User: The target is a bacterial (2Fe-2S)-binding protein: MPKLTVEGVGEFEVPAGKRLVLALVDEAGVDQLHACGGKAACTTCKVEFVSGEPDQMTEAEKRVLAAKGLSGVRLSCQIACDADLAVRCVSRFAGSGRKNAGTRPGDAIDPPPAWTTKG

The starting nanobody is: ELQLVESGGGLVQAGGSLTVSCAASGRSFELYNMAWSRQAPGKERELVAGISFTGYPRYADTVKGRFTISRDNAKNTLYLQMNSLKPEDTAMYYCAANEIGDPLKPEAWSYWGQGTQVTVSG

Advisor: All structures and outcomes discussed here are a model's predictions, plausible but not verified by measurement.

User: What do Phe53Ile, Asp102Tyr and Leu104Phe do to the nanobody?

Advisor: Phe53 in CDR2 rests against target Ala41, Cys42, Val64, Ala67 and Lys68. In CDR3, Asp102 contacts target Cys36 and forms a salt bridge with Lys39, which the binder's Leu104 grazes. The variant is predicted to bind far worse than the start. It has no reliable pose, perhaps because both aromatic packing and a charge pair are removed.

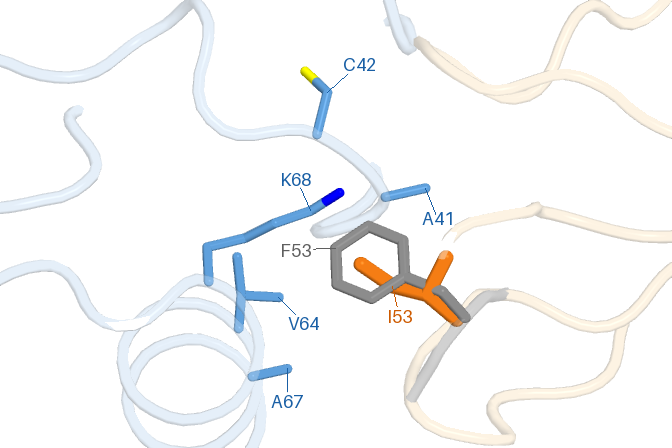
Phe53Ile is overlaid near target Ala41, Val64 and Lys68, with the old side chain gray, the new orange and target residues blue. These views use one predicted model apiece and draw its polar contacts as dashes; a bond that most other predictions lack is treated as absent in the text.

User: What about Glu99Ile with Asp102Tyr?

Advisor: Glu99 in CDR3 only brushes target Ala41 and Lys68, while Asp102 pairs with target Lys39. The calculation strongly disfavors this variant and cannot place it confidently. Losing the salt bridge is a plausible cause.

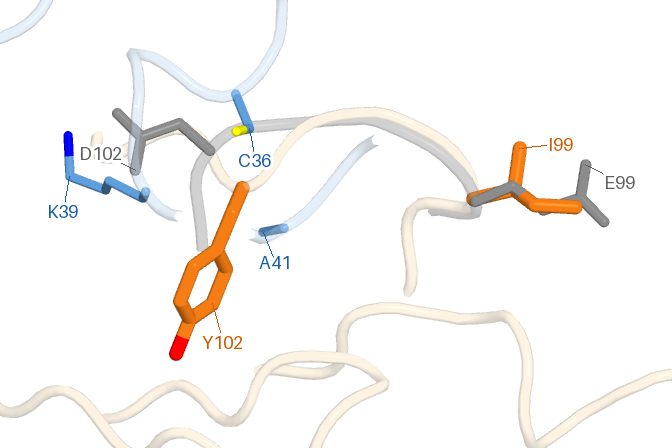
Asp102Tyr and Glu99Ile are overlaid beside target Cys36, Lys39 and Ala41.

User: How do Thr54Ile, Ile100Tyr and Pro103Phe fare?

Advisor: Thr54 in CDR2 meets the target's helical Arg63 and Val64. In CDR3, Ile100 touches target Thr44 and Arg98, and Pro103 touches target Ala41. Predicted to bind far better, this becomes the best design so far.

Ile54 adds target Ala60 and a backbone hydrogen bond to Arg63. Tyr100's backbone bonds to target Arg98, and Phe103 keeps the Ala41 contact. Binder Asp102 gains hydrogen bonds to target Ala35 and Thr103, although some contacts with target Lys39 disappear. The larger, nonpolar isoleucine may cover the helix better, but its contribution is not isolated.

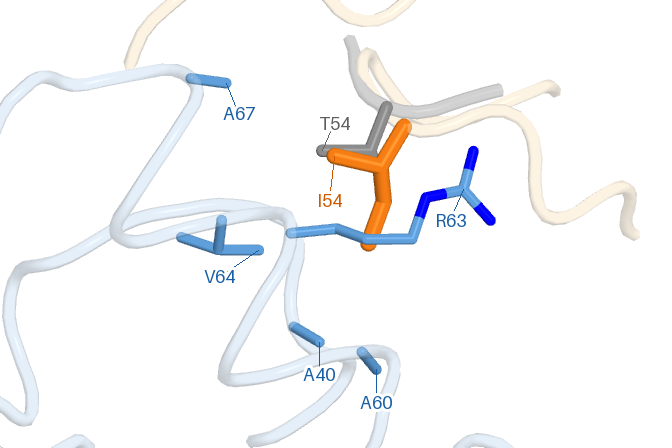
Thr54Ile is shown with target Ala60, Arg63 and Val64.

User: What follows from Leu31Ile, Ile54Thr and Asp102Phe?

Advisor: The backbone of Leu31 in CDR1 bonds to target Lys68, Ile54 lies on the helix, and Asp102 engages target Ala35, Cys36, Lys39 and Thr103. These substitutions are expected to reduce affinity sharply. No dependable pose emerges, possibly because phenylalanine cannot replace aspartate's polar interactions.

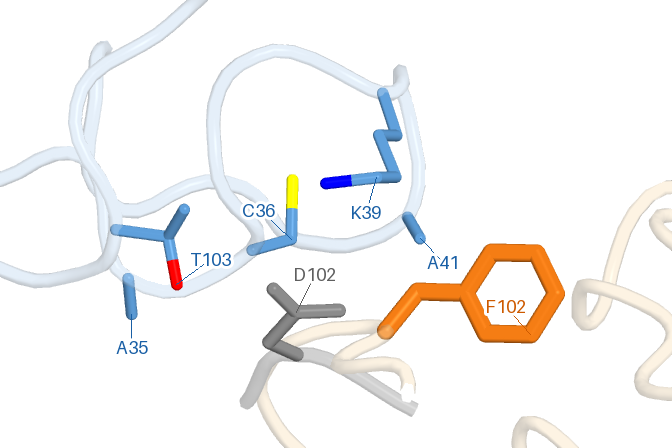
Asp102Phe is overlaid near target Cys36, Lys39 and Thr103.

User: And Ser52Tyr, Asp102Ile and Lys105Asn?

Advisor: Ser52 in CDR2 and Lys105 in CDR3 lightly touch target Ala41 and Thr103, respectively, while Asp102 holds its salt bridge. The variant is predicted to bind much worse. Its placement is uncertain, but charge loss or crowding by tyrosine could be responsible.

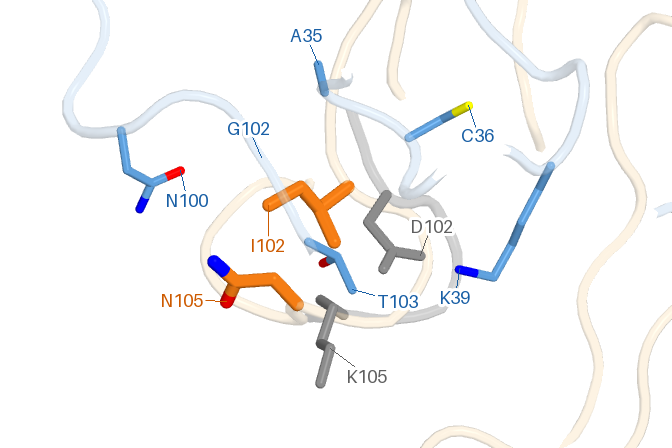
Asp102Ile and Lys105Asn are overlaid beside target Cys36, Lys39 and Thr103.

User: What happens with Glu99Asp and Gly101Phe?

Advisor: Glu99 skims target Ala41 and Lys68, and Gly101 in CDR3 skims target Ala35 and Cys36. The pair is predicted to destabilize the complex greatly. Both new residues remain marginal contacts, while binder Asp102 loses its salt bridge and Cys36 packing, and Phe103 loses its packing against target Ala41. The loop may need glycine's small size or flexibility.

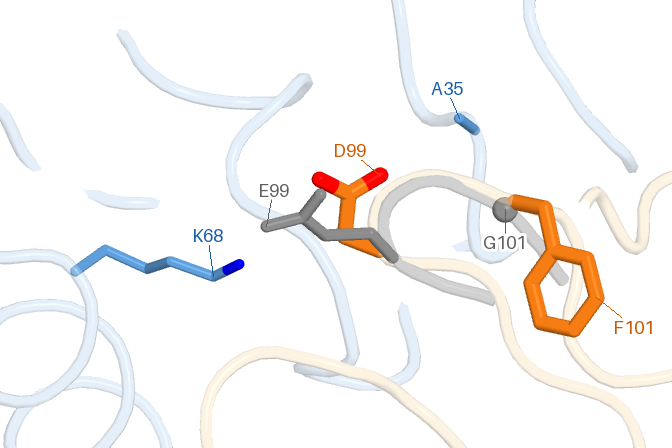
Gly101Phe and Glu99Asp appear with target Ala35 and Lys68.

User: How about Tyr100Trp with Gly101Ser?

Advisor: Tyr100 bonds through its backbone to target Arg98, and Gly101 sits near target Ala35 and Cys36. This variant is predicted to bind worse. Tryptophan merely grazes target Cys42 and Thr43, serine grazes Ala35, and binder Asp102 again loses its salt bridge, suggesting that its neighbors help position it.

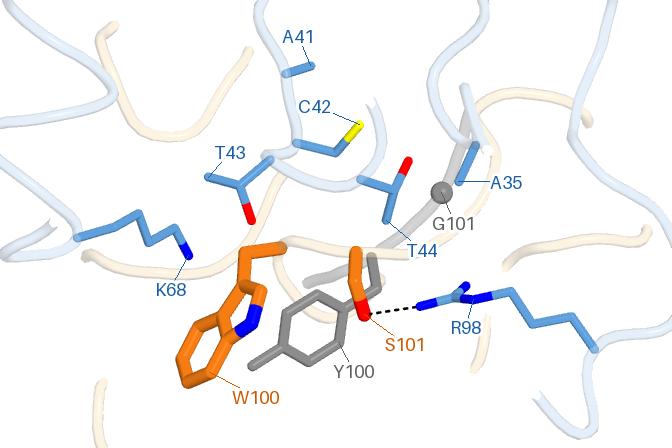
Tyr100Trp and Gly101Ser appear with target Ala35, Cys42, Thr43 and Arg98.

User: What do Phe103Pro and Ser110Asp change?

Advisor: Phe103 contacts target Ala41, while Ser110 in CDR3 has no lasting target contact. The calculation favors the pair, making this the best design so far. Pro103 reaches target Lys39 as well as Ala41, and binder Arg58 and Asp102 regain packing against that lysine. Proline may brace the loop. Binder Asp110 makes no steady contact either, though an indirect contribution remains possible.

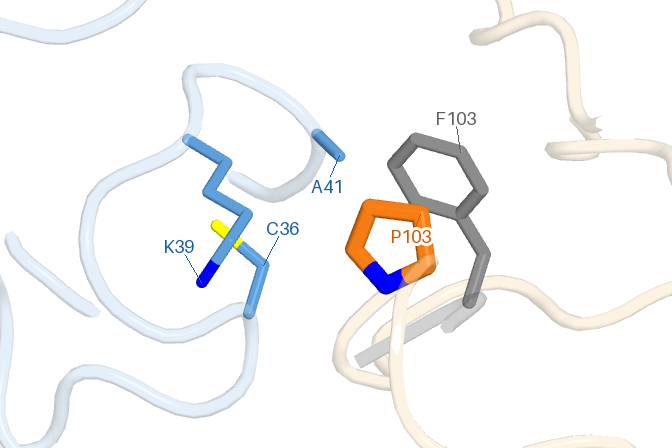
Phe103Pro is shown with target Cys36, Lys39 and Ala41.

User: What about Ile54Thr, Tyr100Ile and Asp102Phe?

Advisor: Ile54 covers the helix, Tyr100 now only brushes the target's loops, and Asp102 engages target Cys36, Lys39 and Thr103. The combination is predicted to weaken binding severely. The nanobody adopts another pose, with Thr54 at target Val25 and Asp26, Ile100 at target Arg92, and Phe102 bonded backbone to backbone with target Ala28. The original site has probably lost its anchors.

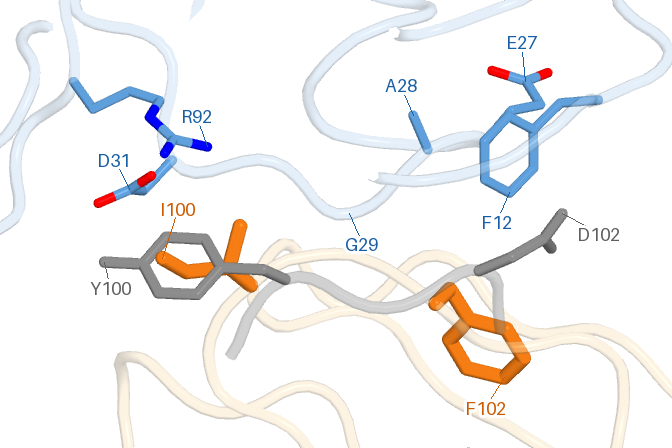
Asp102Phe and Tyr100Ile are overlaid near target Ala28 and Arg92.

User: And Tyr56Gly with Pro103Asn?

Advisor: Tyr56 in CDR2 leans on target Pro111, and Pro103 on target Lys39 and Ala41. The variant is strongly disfavored by the calculation, with no trustworthy pose. Both substitutions remove packing surface and may loosen their loops.

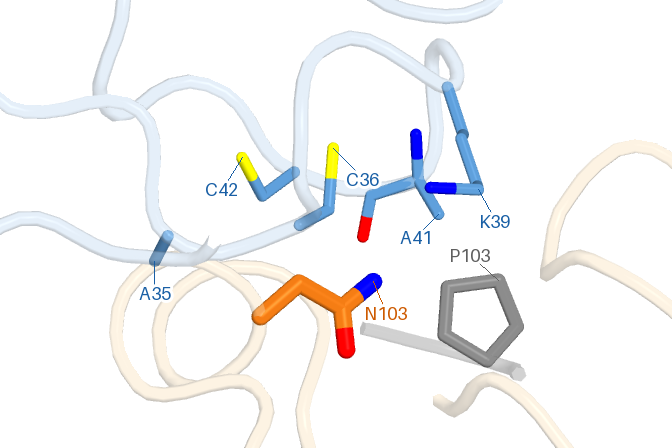
Pro103Asn is overlaid near target Lys39 and Ala41.

User: How do Ser52Asn and Pro103Leu compare?

Advisor: Ser52 just reaches target Ala41, against which Pro103 also sits. This pair is expected to reduce affinity greatly. Asn52 gains packing against target Ala41 and a hydrogen bond to Ala40's backbone, but Leu103 makes no steady contact, and Asp102 loses target Cys36 and Thr103. The CDR3 losses seem to outweigh the new bond.

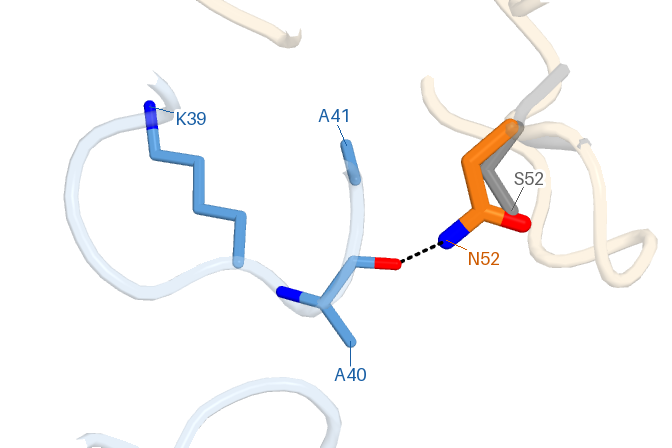
Ser52Asn appears with target Lys39, Ala40 and Ala41.

User: What happens with Tyr100Ile and Leu104Thr?

Advisor: Tyr100 loosely borders target residues including Cys42, Thr44 and Arg98, and Leu104 lies against target Lys39. The substitutions are predicted to strengthen binding and are carried forward as the best design so far. Ile100 packs against target Thr44, while Thr104 keeps the lysine contact. Isoleucine may fit more snugly than a ring, although either substitution could supply the gain.

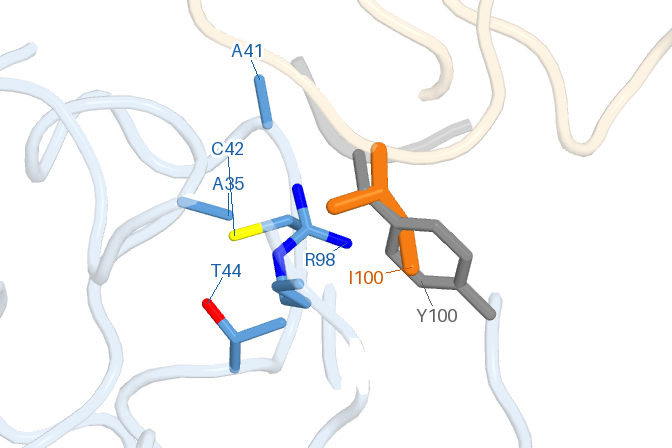
Tyr100Ile is shown with target Cys42, Thr44 and Arg98.

User: What about Asn33Pro, Ile54Thr and Asp110Ser?

Advisor: Asn33 in CDR1 hydrogen-bonds to the backbone of target Ala41, Ile54 meets the helix, and binder Asp110 has no stable partner on the target. The variant is predicted to bind far worse and cannot be placed reliably. Proline cannot make asparagine's bond, and threonine probably covers less of the helix.

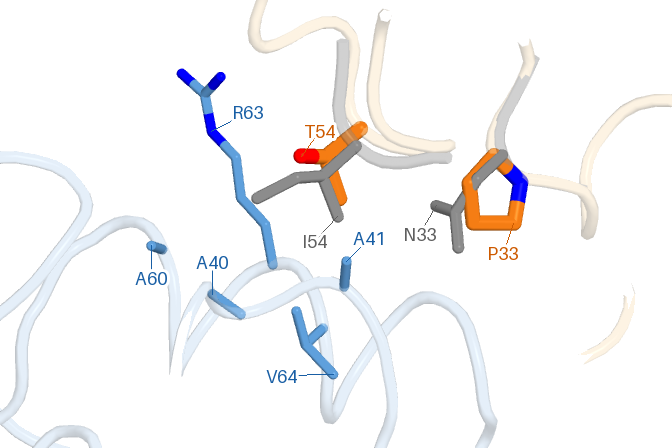
Ile54Thr and Asn33Pro are overlaid beside target Ala41, Ala60, Arg63 and Val64.

User: And Arg58Gln with Pro103Tyr?

Advisor: Arg58 in CDR2 bonds to the backbone of target Lys39 and forms a salt bridge with target Asp110. Pro103 contacts target Lys39 and Ala41. The calculation heavily disfavors this variant. Tyr103 retains proline's partners, but Gln58 only grazes target Asp110, so losing arginine's reach and charge is the likelier cause.

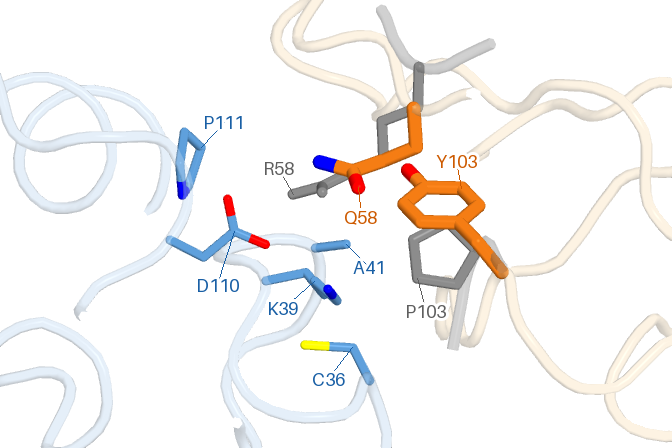
Pro103Tyr and Arg58Gln appear with target Lys39, Ala41 and Asp110.

User: How do Phe53His, Ile54Ser and Asp102Leu fare?

Advisor: Phe53 and Ile54 cover the helix around target Val64, while Asp102 pairs with target Lys39. Together the substitutions are predicted to destabilize the complex severely. The binder shifts, bringing His53 to target Val25, Gly29 and Val30, Ser54 to target Val25 and Asp26, and Leu102 to target Ala28. Polar groups on the nonpolar patch and leucine beside the lysine probably suit the original site poorly.

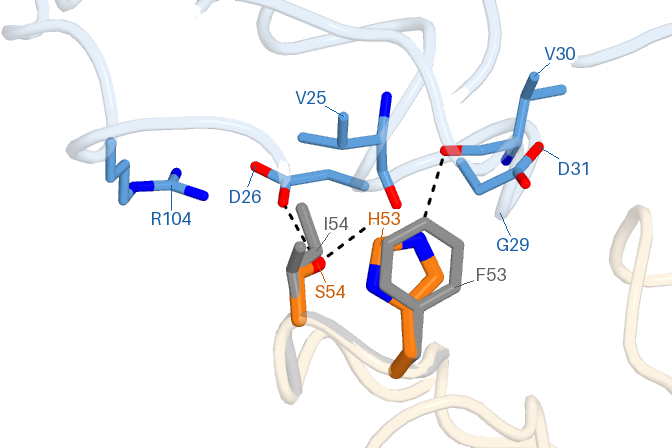
Phe53His and Ile54Ser are overlaid near target Val25, Asp26, Gly29 and Val30.

User: What do Ile100Asp, Gly101Asn and Pro103Gly do?

Advisor: Ile100 touches target Thr44, Gly101 brushes target Ala35 and Cys36, and Pro103 meets target Lys39 and Ala41. The variant is predicted to bind much worse. Asp100 forms a salt bridge with target Arg98, but Asn101 makes only glancing contacts, Gly103 has no steady ones, and Asp102 and Thr104 stop packing against target Lys39. A new charge pair apparently cannot offset the lost packing.

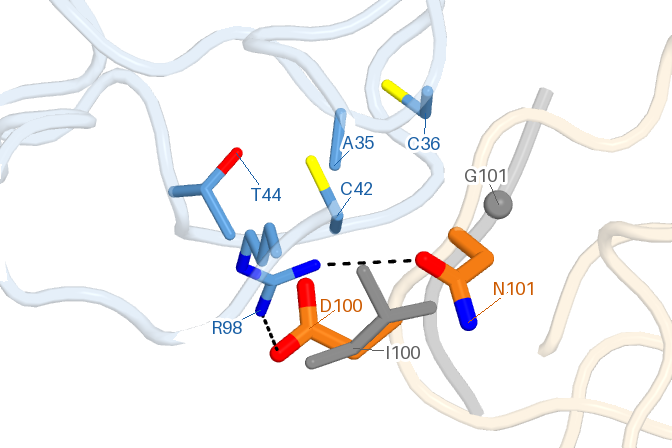
Ile100Asp and Gly101Asn appear with target Cys36, Thr44 and Arg98.

User: What about Phe53Trp, Asp102His and Thr104Glu?

Advisor: Phe53 spans the target's helix and the loop at Ala41, while Asp102 and Thr104 both contact target Lys39. These substitutions are expected to reduce affinity sharply, and no convincing pose results. Tryptophan may be too large, and histidine lacks aspartate's negative charge.

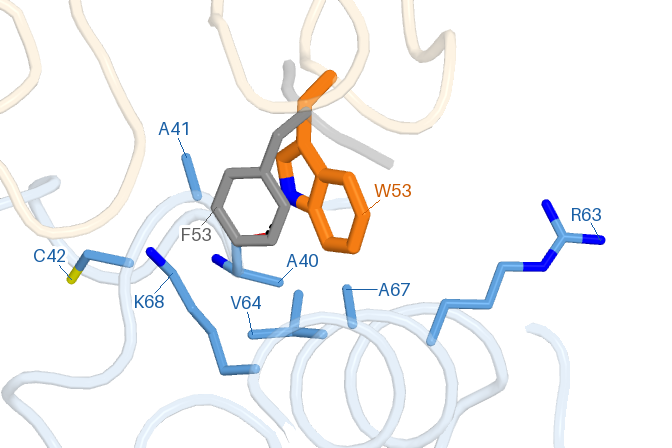
Phe53Trp is overlaid among target Ala41, Cys42, Val64 and Lys68.

User: Which design ranks highest overall?

Advisor: It carries Thr54Ile, Leu104Thr and Ser110Asp relative to the start: ELQLVESGGGLVQAGGSLTVSCAASGRSFELYNMAWSRQAPGKERELVAGISFIGYPRYADTVKGRFTISRDNAKNTLYLQMNSLKPEDTAMYYCAANEIGDPTKPEAWDYWGQGTQVTVSG

It is predicted to bind far better than the starting nanobody, with a confidently modelled interface.

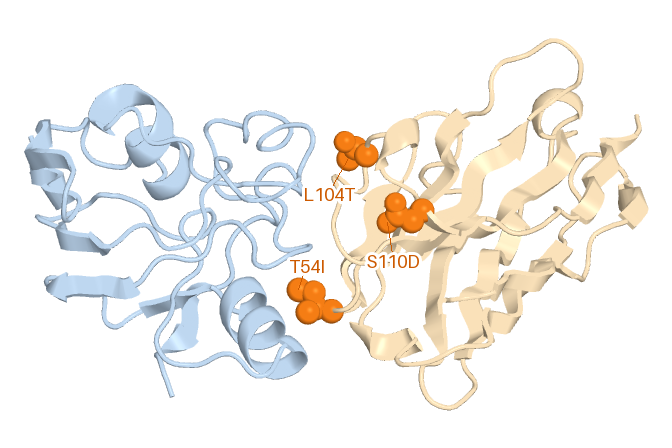
The whole complex shows the target in pale blue and the binder in pale orange, with Thr54Ile, Leu104Thr and Ser110Asp as orange spheres.

User: What does this target want from a binder?

Advisor: The predictions favor nonpolar packing on the target's helix through binder Phe53 and Ile54, and complementary charges at its loops: binder Asp102 with target Lys39, and binder Arg58 with target Asp110. The binder's Asn33 side chain and Leu31 backbone add hydrogen bonds, and its Tyr56 ring covers target Pro111. Around Asp102, they favor aliphatic Ile100, tiny Gly101, rigid Pro103 and compact Thr104.

Every variant combines substitutions, so individual preferences are inferred. Still, all variants replacing Asp102 are strongly disfavored. The predictions also argue against polar residues at binder positions 53 and 54, a side chain at 101, removing the charge at 58, and trading CDR3 packing for an isolated hydrogen bond or salt bridge.